The surface this nanobody covered was mostly helices and loops, with a hydrophobic patch bordered by polar and charged side chains. It belonged to a DUF402 domain-containing protein from Eubacteriales, possibly just one domain of it.

Target: MISMSSNGNIKLWTAQSKIVVDTIESKGIYHVKREFILNKYREISKLFLEPYDWFVGRASKIITPPPGAEYAIWMYANPGMISNYGPGDYIIEAEVPRDNVLMLDEGKWLRILNLSYIPLDSKDEERFKNSIREYGLTHDSQAYTSNFYPALKREITRSWDRLFDDSIKLSEFRMGALWELKREWIKEISEPK

Starting nanobody: QVQLVESGGGLVQAGGSLRLSCAASGRTISDYTVGWFRQAPGKEREIVGAIRISSDETYYADSVRGRVTISRDYAQNTVYLQMNSLKPEDTAVYYCAAAPPFIPLSDPDSRLYNYWGQGTQVTVSS

Structure prediction before any mutation:
């Protein structure tokens, strides 16, 4: 469900703090920095940084990140699906040139963020769930976060390349990954309803 | 991404009981840890408890220990917060929130939770 402007730019939405909005207004551009992730997740930052570092390594070969961009900005293709915001946050609506965004299956990205397997299809998903159960586990992330299941962890991590395989579909919604968010792309900044 | 909607709030007398619901859509809750938070006027948001859906492991904050129970219903894609022996100091807006399944359940830091509902008001009269 991708909405297009009249010139073919992709409409995207993201919820961001006042600090991000102020940065865009003062500097004309926003880049995600590693320190923001470390500050947010503290002692468990490694578990969040592993998927982000993995993504950066793969995506940088598709769209070269500009200087200053360390991680991707993730935006929604459907504003009704934005749920990650709190009091004082803003909703940013942007129209982003196609060459500046990777449009990716949201379901696959969420599997990666949850340290989980991306299946080829429903049969493969059931096969992997059965493997997890046979090891006495209740969720993929237990295999990923433990030193006791290296074969399962490797299978999970190798499945993540399916993020970039459009022939494999896991969800109906797409997310956009951007290296930077430029002020000139922004159409509206509003408070969440 | 998961969308969450709280319900079941309202006015209740001290000593009473109330069950809050957190209905999820867009994703199955089995992929998440779900936390219940509350925020009283002029106070910071605080954790009430959490459940790791896949394992049914729960955590409860000391302020509510023994008075609340968190449970899940896979068929309804819903998490419940049962509150008993309610006190006026339990008056707050209650939020459910979702986080990755691997976060420590006892960590009270709301920043670990990535998806939030809009909240439901609970008012306990004396």
């Amino acid at each position: 469900m991708i909405s297009m402007s009249s010139n073919g730019n992709i409409k995207l939405w993201t919820a961001q703090s006042k600090i991000v909005v102020d940065t865009i207004e003062s500097k004309g551009i926003y880049h995600v920095k590693r320190e923001f992730i470390l500050n947010k997740y503290r002692e468990i930052s490694k578990l969040f940084l592993e998927p982000y570092d993995w993504f950066v390594g793969r995506a940088s070969k598709i769209i070269t990140p500009p200087p200053g961009a360390e991680y991707a900005i993730w935006m929604y293709a459907n504003p009704g699906m934005i749920s990650n915001y709190g009091p004082g946050d803003y909703i940013i609506e942007a129209e982003v040139p196609r060459d500046n965004v990777l449009m990716l299956d949201e379901g696959k990205w969420l599997r990666i963020l949850n340290l989980s397997y991306i299946p080829l299809d429903s049969k493969d998903e059931e096969r992997f769930k059965n493997s997890i159960r046979e090891y006495g586990l209740t969720h993929d992330s237990q295999a990923y976060t433990s030193n006791f299941y290296p074969a399962l962890k490797r299978e999970i991590t190798r499945s993540w390349d399916r993020l970039f395989d459009d022939s494999i579909k896991l969800s109906e919604f797409r997310m956009g990954a951007l290296w930077e968010l430029k002020r000139e792309w922004i159409k509206e900044i509003s408070e969440p309803k | 991404q998961v969308q969450l909607v709280e319900s079941g709030g309202g006015l209740v007398q001290a000593g009473g009981s109330l069950r809050l619901s957190c209905a999820a859509s867009g994703r199955t809750i089995s992929d998440y840890t779900v936390g219940w938070f509350r925020q009283a006027p002029g106070k910071e948001r605080e954790i009430v408890g959490a459940i790791r859906i896949s394992s049914d492991e729960t955590y409860y904050a000391d302020s509510v220990r023994g008075r609340v129970t968190i449970s899940r219903d896979y068929a309804q894609n819903t998490v419940y917060l049962q509150m008993n022996s309610l006190k006026p100091e339990d008056t707050a807006v209650y939020y459910c929130a979702a986080a990755p399944p691997f976060i420590p359940l006892s960590d009270p830091d709301s920043r670990l939770y990535n998806y939030w509902g809009q909240g439901t008001q609970v008012t306990v009269s004396s």

Every structure and every change in binding came from computation, with nothing measured. Residues were numbered sequentially along each chain, without an antibody scheme. The starting design was the first lead, and each step built on the current lead.

We began in CDR2 with S to T at position 54, where serine rested against the target's T138 and H139. Predicted affinity decreased sharply, and no reliable pose emerged. Perhaps there was no room for threonine's extra methyl group.

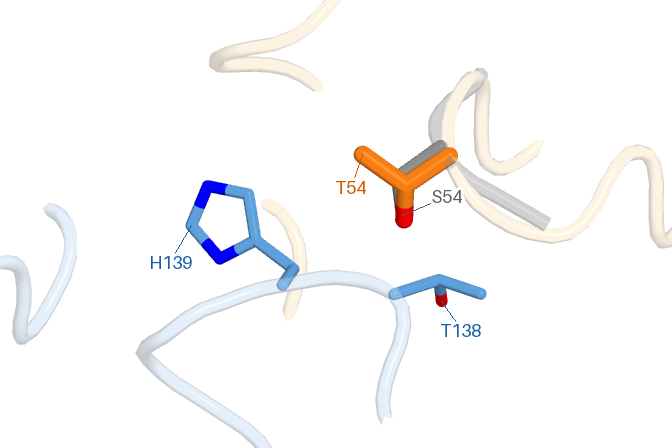
S to T at position 54 near target T138 and H139, with the old side chain gray, the new one orange and target residues blue. These views use one predicted model apiece and draw its polar contacts as dashes; some don't hold up in repeat predictions, and the text doesn't count them.

Next came P to L at position 104, a CDR3 proline lying against target I44. The swap was predicted to impair binding severely, leaving the nanobody's placement uncertain. Leucine is hydrophobic too, so the loop may have needed proline's rigidity or compactness.

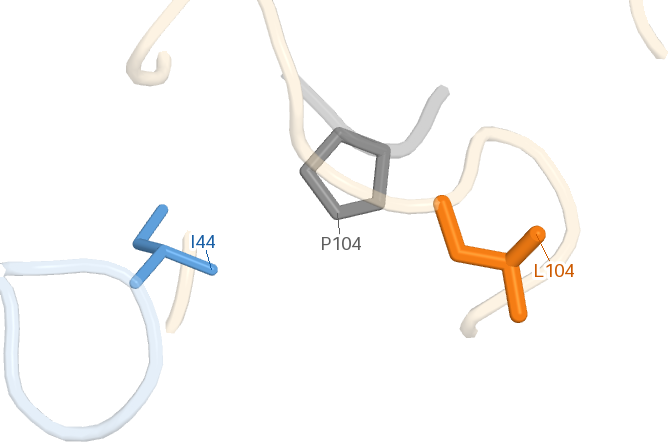
P to L at position 104, beside target I44.

Step three combined Y to V at position 32, P to Y at position 101 and F to M at position 102. In CDR1, Y32 grazed target L110 and N114. In CDR3, P101 touched target N114 and H139, and F102 nestled among L47, F48, N114 and L115. The variant was predicted to bind far more weakly, with no dependable pose, and no single swap could be blamed.

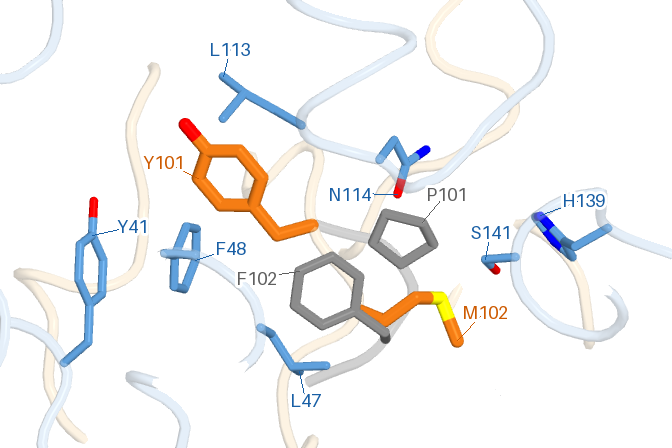
Positions 101 (P to Y) and 102 (F to M), with target L47, F48, N114 and H139.

Step four made S to H at position 54, P to M at position 100 and N to L at position 114. The serine lay against target T138 and H139, the proline met F48, and the asparagine, in CDR3, hydrogen-bonded to Y41. Together they were predicted to destabilize the complex greatly, and its geometry was unresolved. Crowding or the lost hydrogen bond could have contributed.

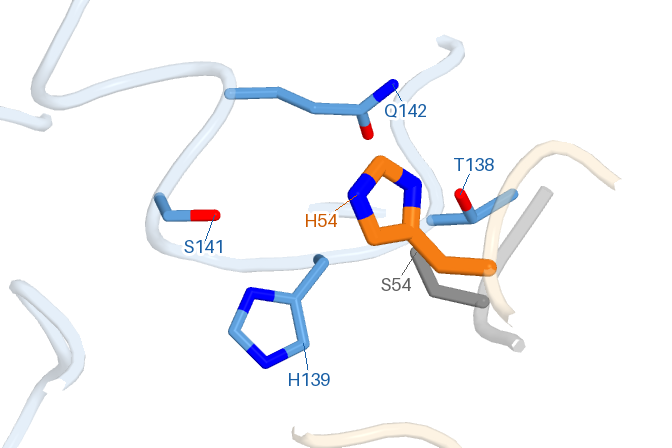
S to H at position 54, near target T138 and H139.

Then came R to D at position 111. This CDR3 arginine hydrogen-bonded to the backbone of target N39 and lay along K40, close to the like-charged R42. Predicted affinity decreased steeply, without a trustworthy pose. Arginine's reach and hydrogen bonding may have mattered more than relieving the repulsion.

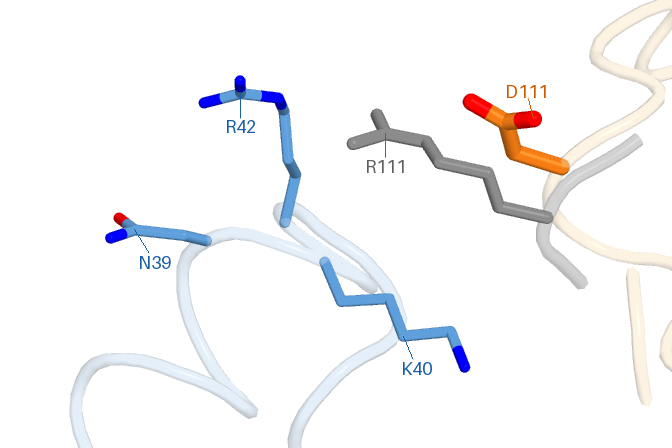
R to D at position 111, with target N39, K40 and R42.

Step six tried N to Y at position 114, replacing the binder's asparagine that bonded to target Y41. This was predicted to improve binding, and it became the current lead. The tyrosine hydrogen-bonded to the target's own N114, plausibly because it could reach farther while still offering a polar tip. The binder's Y115 also gained contact with target L110, while its R27 lost that contact and its Q1 shifted partners.

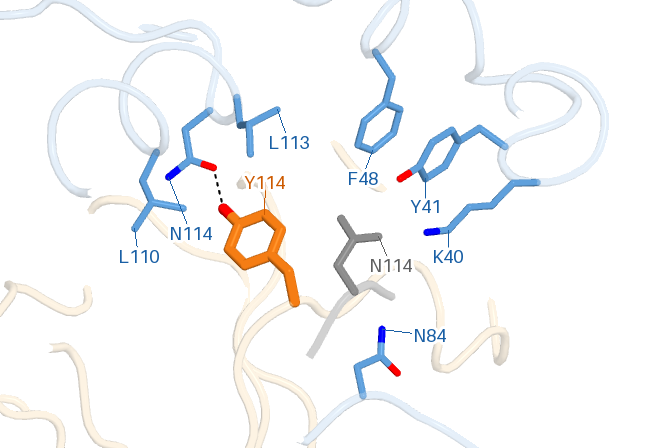
N to Y at position 114, with target Y41, L110, L113 and N114.

With that tyrosine in place, we saw P to A at position 101, where proline touched target N114 and H139. Predicted affinity was essentially unchanged, and the lead stayed. Alanine still met H139, and its backbone hydrogen-bonded to target N114. That may have offset losses elsewhere, including the hydrogen bonds from the binder's D31 and Y114 to target H139 and N114.

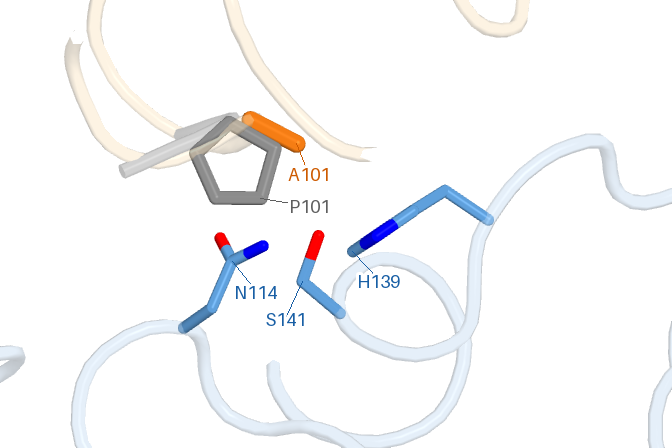
P to A at position 101, beside target N114 and H139.

Step eight was F to W at position 102, amid target L47, F48, N114 and L115. The variant was predicted to bind about as tightly as the lead and was not kept. Tryptophan retained those neighbors, reached S141 and hydrogen-bonded to the backbone of target L113. The binder's I103 lost contact with I44, however, so gains and losses may have balanced.

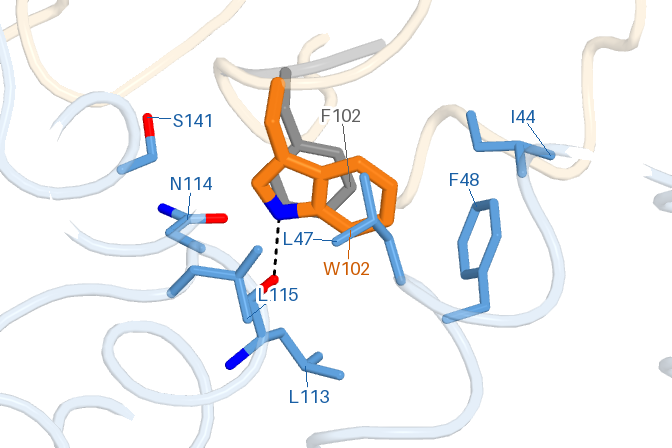
F to W at position 102, among target L47, F48, L113, N114, L115 and S141.

Step nine joined I to Y at position 103, L to T at position 112 and Y to F at position 113, all in CDR3. I103 touched target I44, L112 touched Y41 and I44, and Y113 had no lasting partner. The set was predicted to impair binding greatly and gave no credible pose. A smaller, polar threonine on that hydrophobic patch was one possible cause.

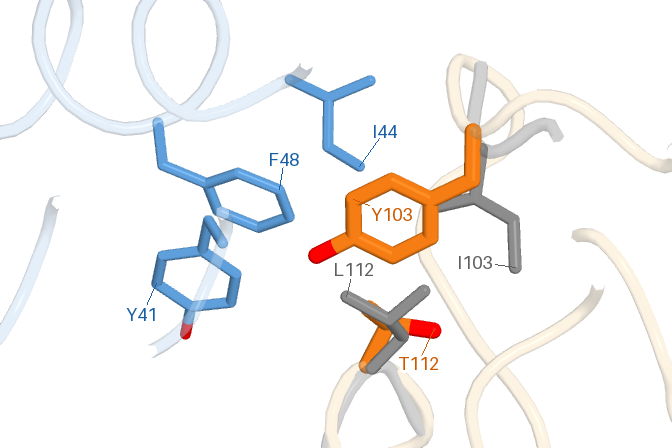
Positions 103 (I to Y) and 112 (L to T), laid onto the earlier pose near target Y41, I44 and F48.

Step ten brought D to G at position 31, R to P at position 111 and Y to A at position 115. D31 hydrogen-bonded to target N114 and H139, the arginine lay along K40, and Y115 bonded to E106 while touching L110. A large decrease in predicted affinity followed, with no settled placement. Removing several contacts at once probably cost too much.

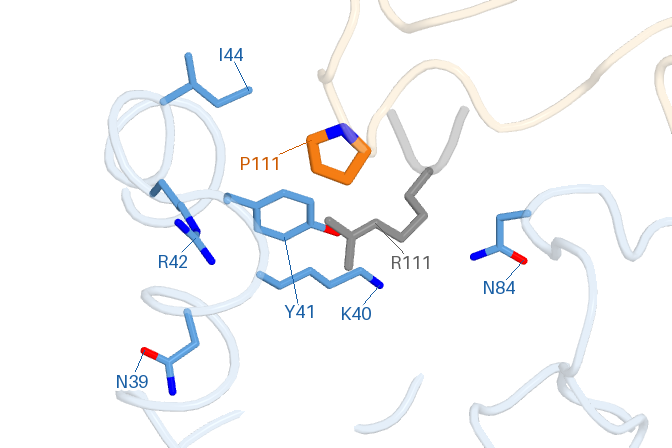
R to P at position 111, near target K40 and R42.

Next were R to G at position 27, Y to L at position 32 and Y to I at position 114. Both CDR1 residues brushed target L110, Y32 also grazed N114, and Y114 hydrogen-bonded to that same target asparagine. This design was predicted to bind much more weakly and could not be placed reliably. Isoleucine could not supply tyrosine's hydrogen bond, though its share of the loss was unknown.

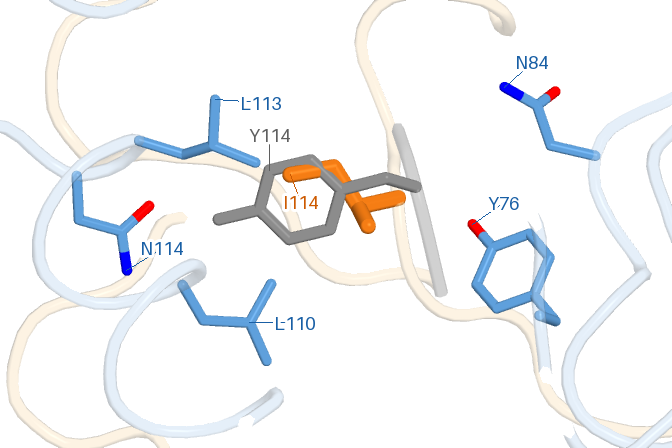
Y to I at position 114, laid onto the earlier pose near target L110, L113 and N114.

Step twelve was P to L at position 100, against target F48. It was predicted to destabilize the complex severely, leaving the pose in doubt. As at position 104, proline may have been holding the loop in shape.

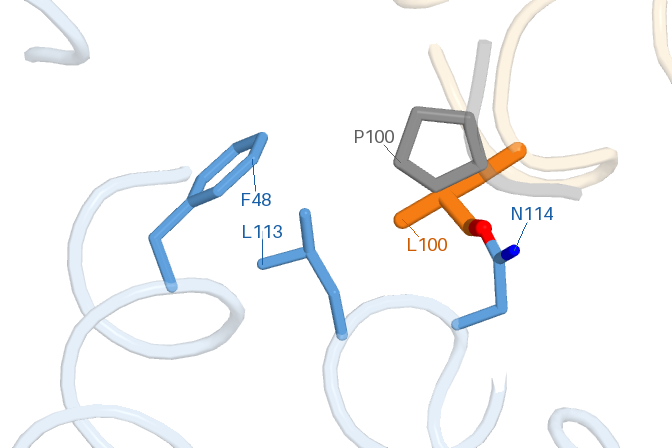
P to L at position 100, near target F48, L113 and N114.

Step thirteen combined I to F at position 103, Y to R at position 113 and Y to S at position 115. The isoleucine touched target I44, Y113 had no steady partner, and Y115 engaged E106 and L110. Predicted affinity decreased greatly, and the nanobody adopted a different pose. There F103 met target Y41 and Y52, R113 bonded through its backbone to N84, and S115 held nothing consistently. The new contacts apparently could not replace the original fit.

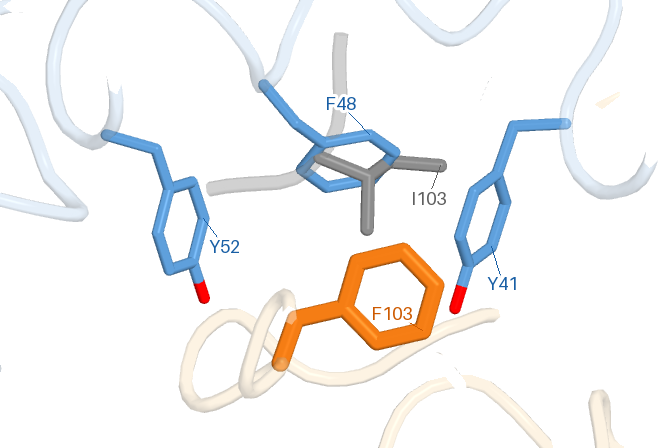
I to F at position 103, with the old binder laid onto the new pose, near target Y41, F48 and Y52.

Then came Y to F at position 32, the residue skimming target L110 and N114. The swap was predicted to stabilize the complex and joined the current lead. Phenylalanine settled against L110, and the binder's S54 gained a hydrogen bond to target T138. Dropping the hydroxyl while keeping the ring probably suited the nonpolar leucine.

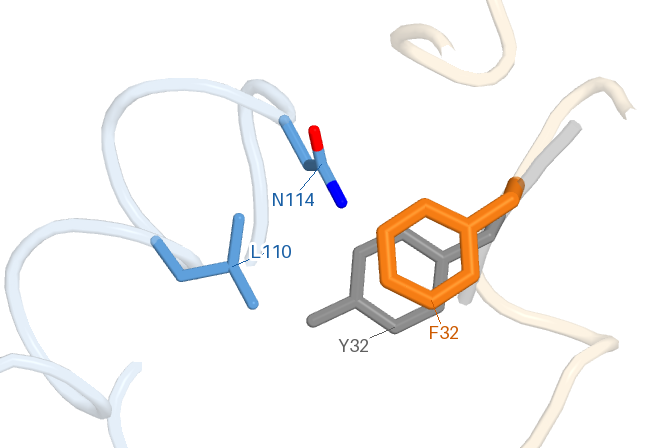
Y to F at position 32, beside target L110 and N114.

Step fifteen made S to T at position 55, F to W at position 102 and L to I at position 112. S55, in CDR2, grazed target T138, F102 sat among L47, F48, N114 and L115, and L112 touched Y41 and I44. The trio was predicted to bind more tightly and was carried forward. T55 also brushed target Q142, W102 again added S141 and the L113 backbone bond, and I112 added F48. Fuller packing may have helped, but no swap earned individual credit, and tryptophan alone had earlier been neutral.

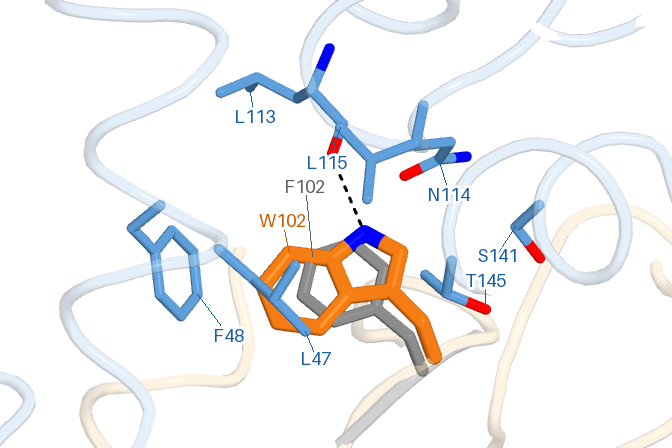
F to W at position 102, with target L47, F48, L113, N114, L115 and S141.

On this lead, P to L at position 100 returned, again replacing the proline against target F48. It was predicted to impair binding drastically, with no convincing pose. The repeat suggested that the need for proline had outlasted the changes around it.

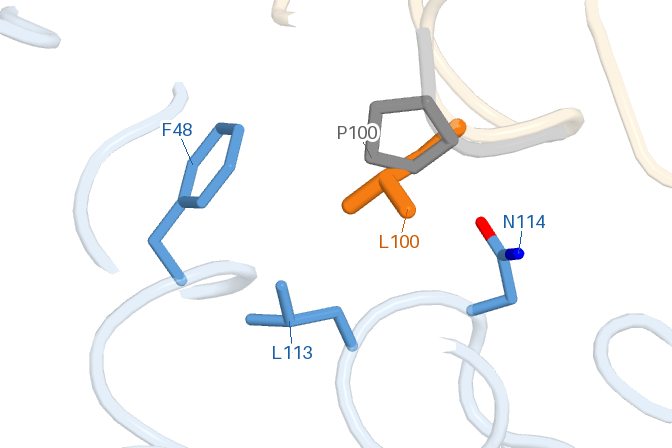
P to L at position 100, with target F48, L113 and N114.

The best design came from step fifteen and carried F32, T55, W102, I112 and Y114. It was predicted to bind far more tightly than the start, with a confidently modelled interface.

Final nanobody: QVQLVESGGGLVQAGGSLRLSCAASGRTISDFTVGWFRQAPGKEREIVGAIRISTDETYYADSVRGRVTISRDYAQNTVYLQMNSLKPEDTAVYYCAAAPPWIPLSDPDSRIYYYWGQGTQVTVSS

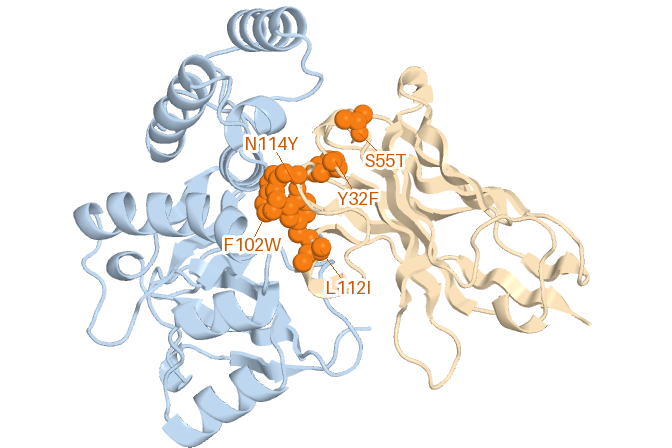
The whole final complex, with the target pale blue, the binder pale orange and side chains that differ from the start as orange spheres.

For this target, the predictions favored a hydrophobic CDR3 core: phenylalanine or tryptophan at 102 against target L47, F48 and L115, and leucine or isoleucine at 112 against Y41 and I44. They favored rings around target L110, with phenylalanine at 32 and tyrosines at 114 and 115, whose hydroxyls could bond to target N114 and E106. At the edges, they favored a small serine at 54 and a long arginine at 111.

Alanine was tolerated at 101, but the predictions argued against leucine in place of the prolines at 100 and 104, threonine at 54 and aspartate at 111. Removing the rings at 32, 102, 114 or 115 also looked risky, although that was tried only alongside other swaps.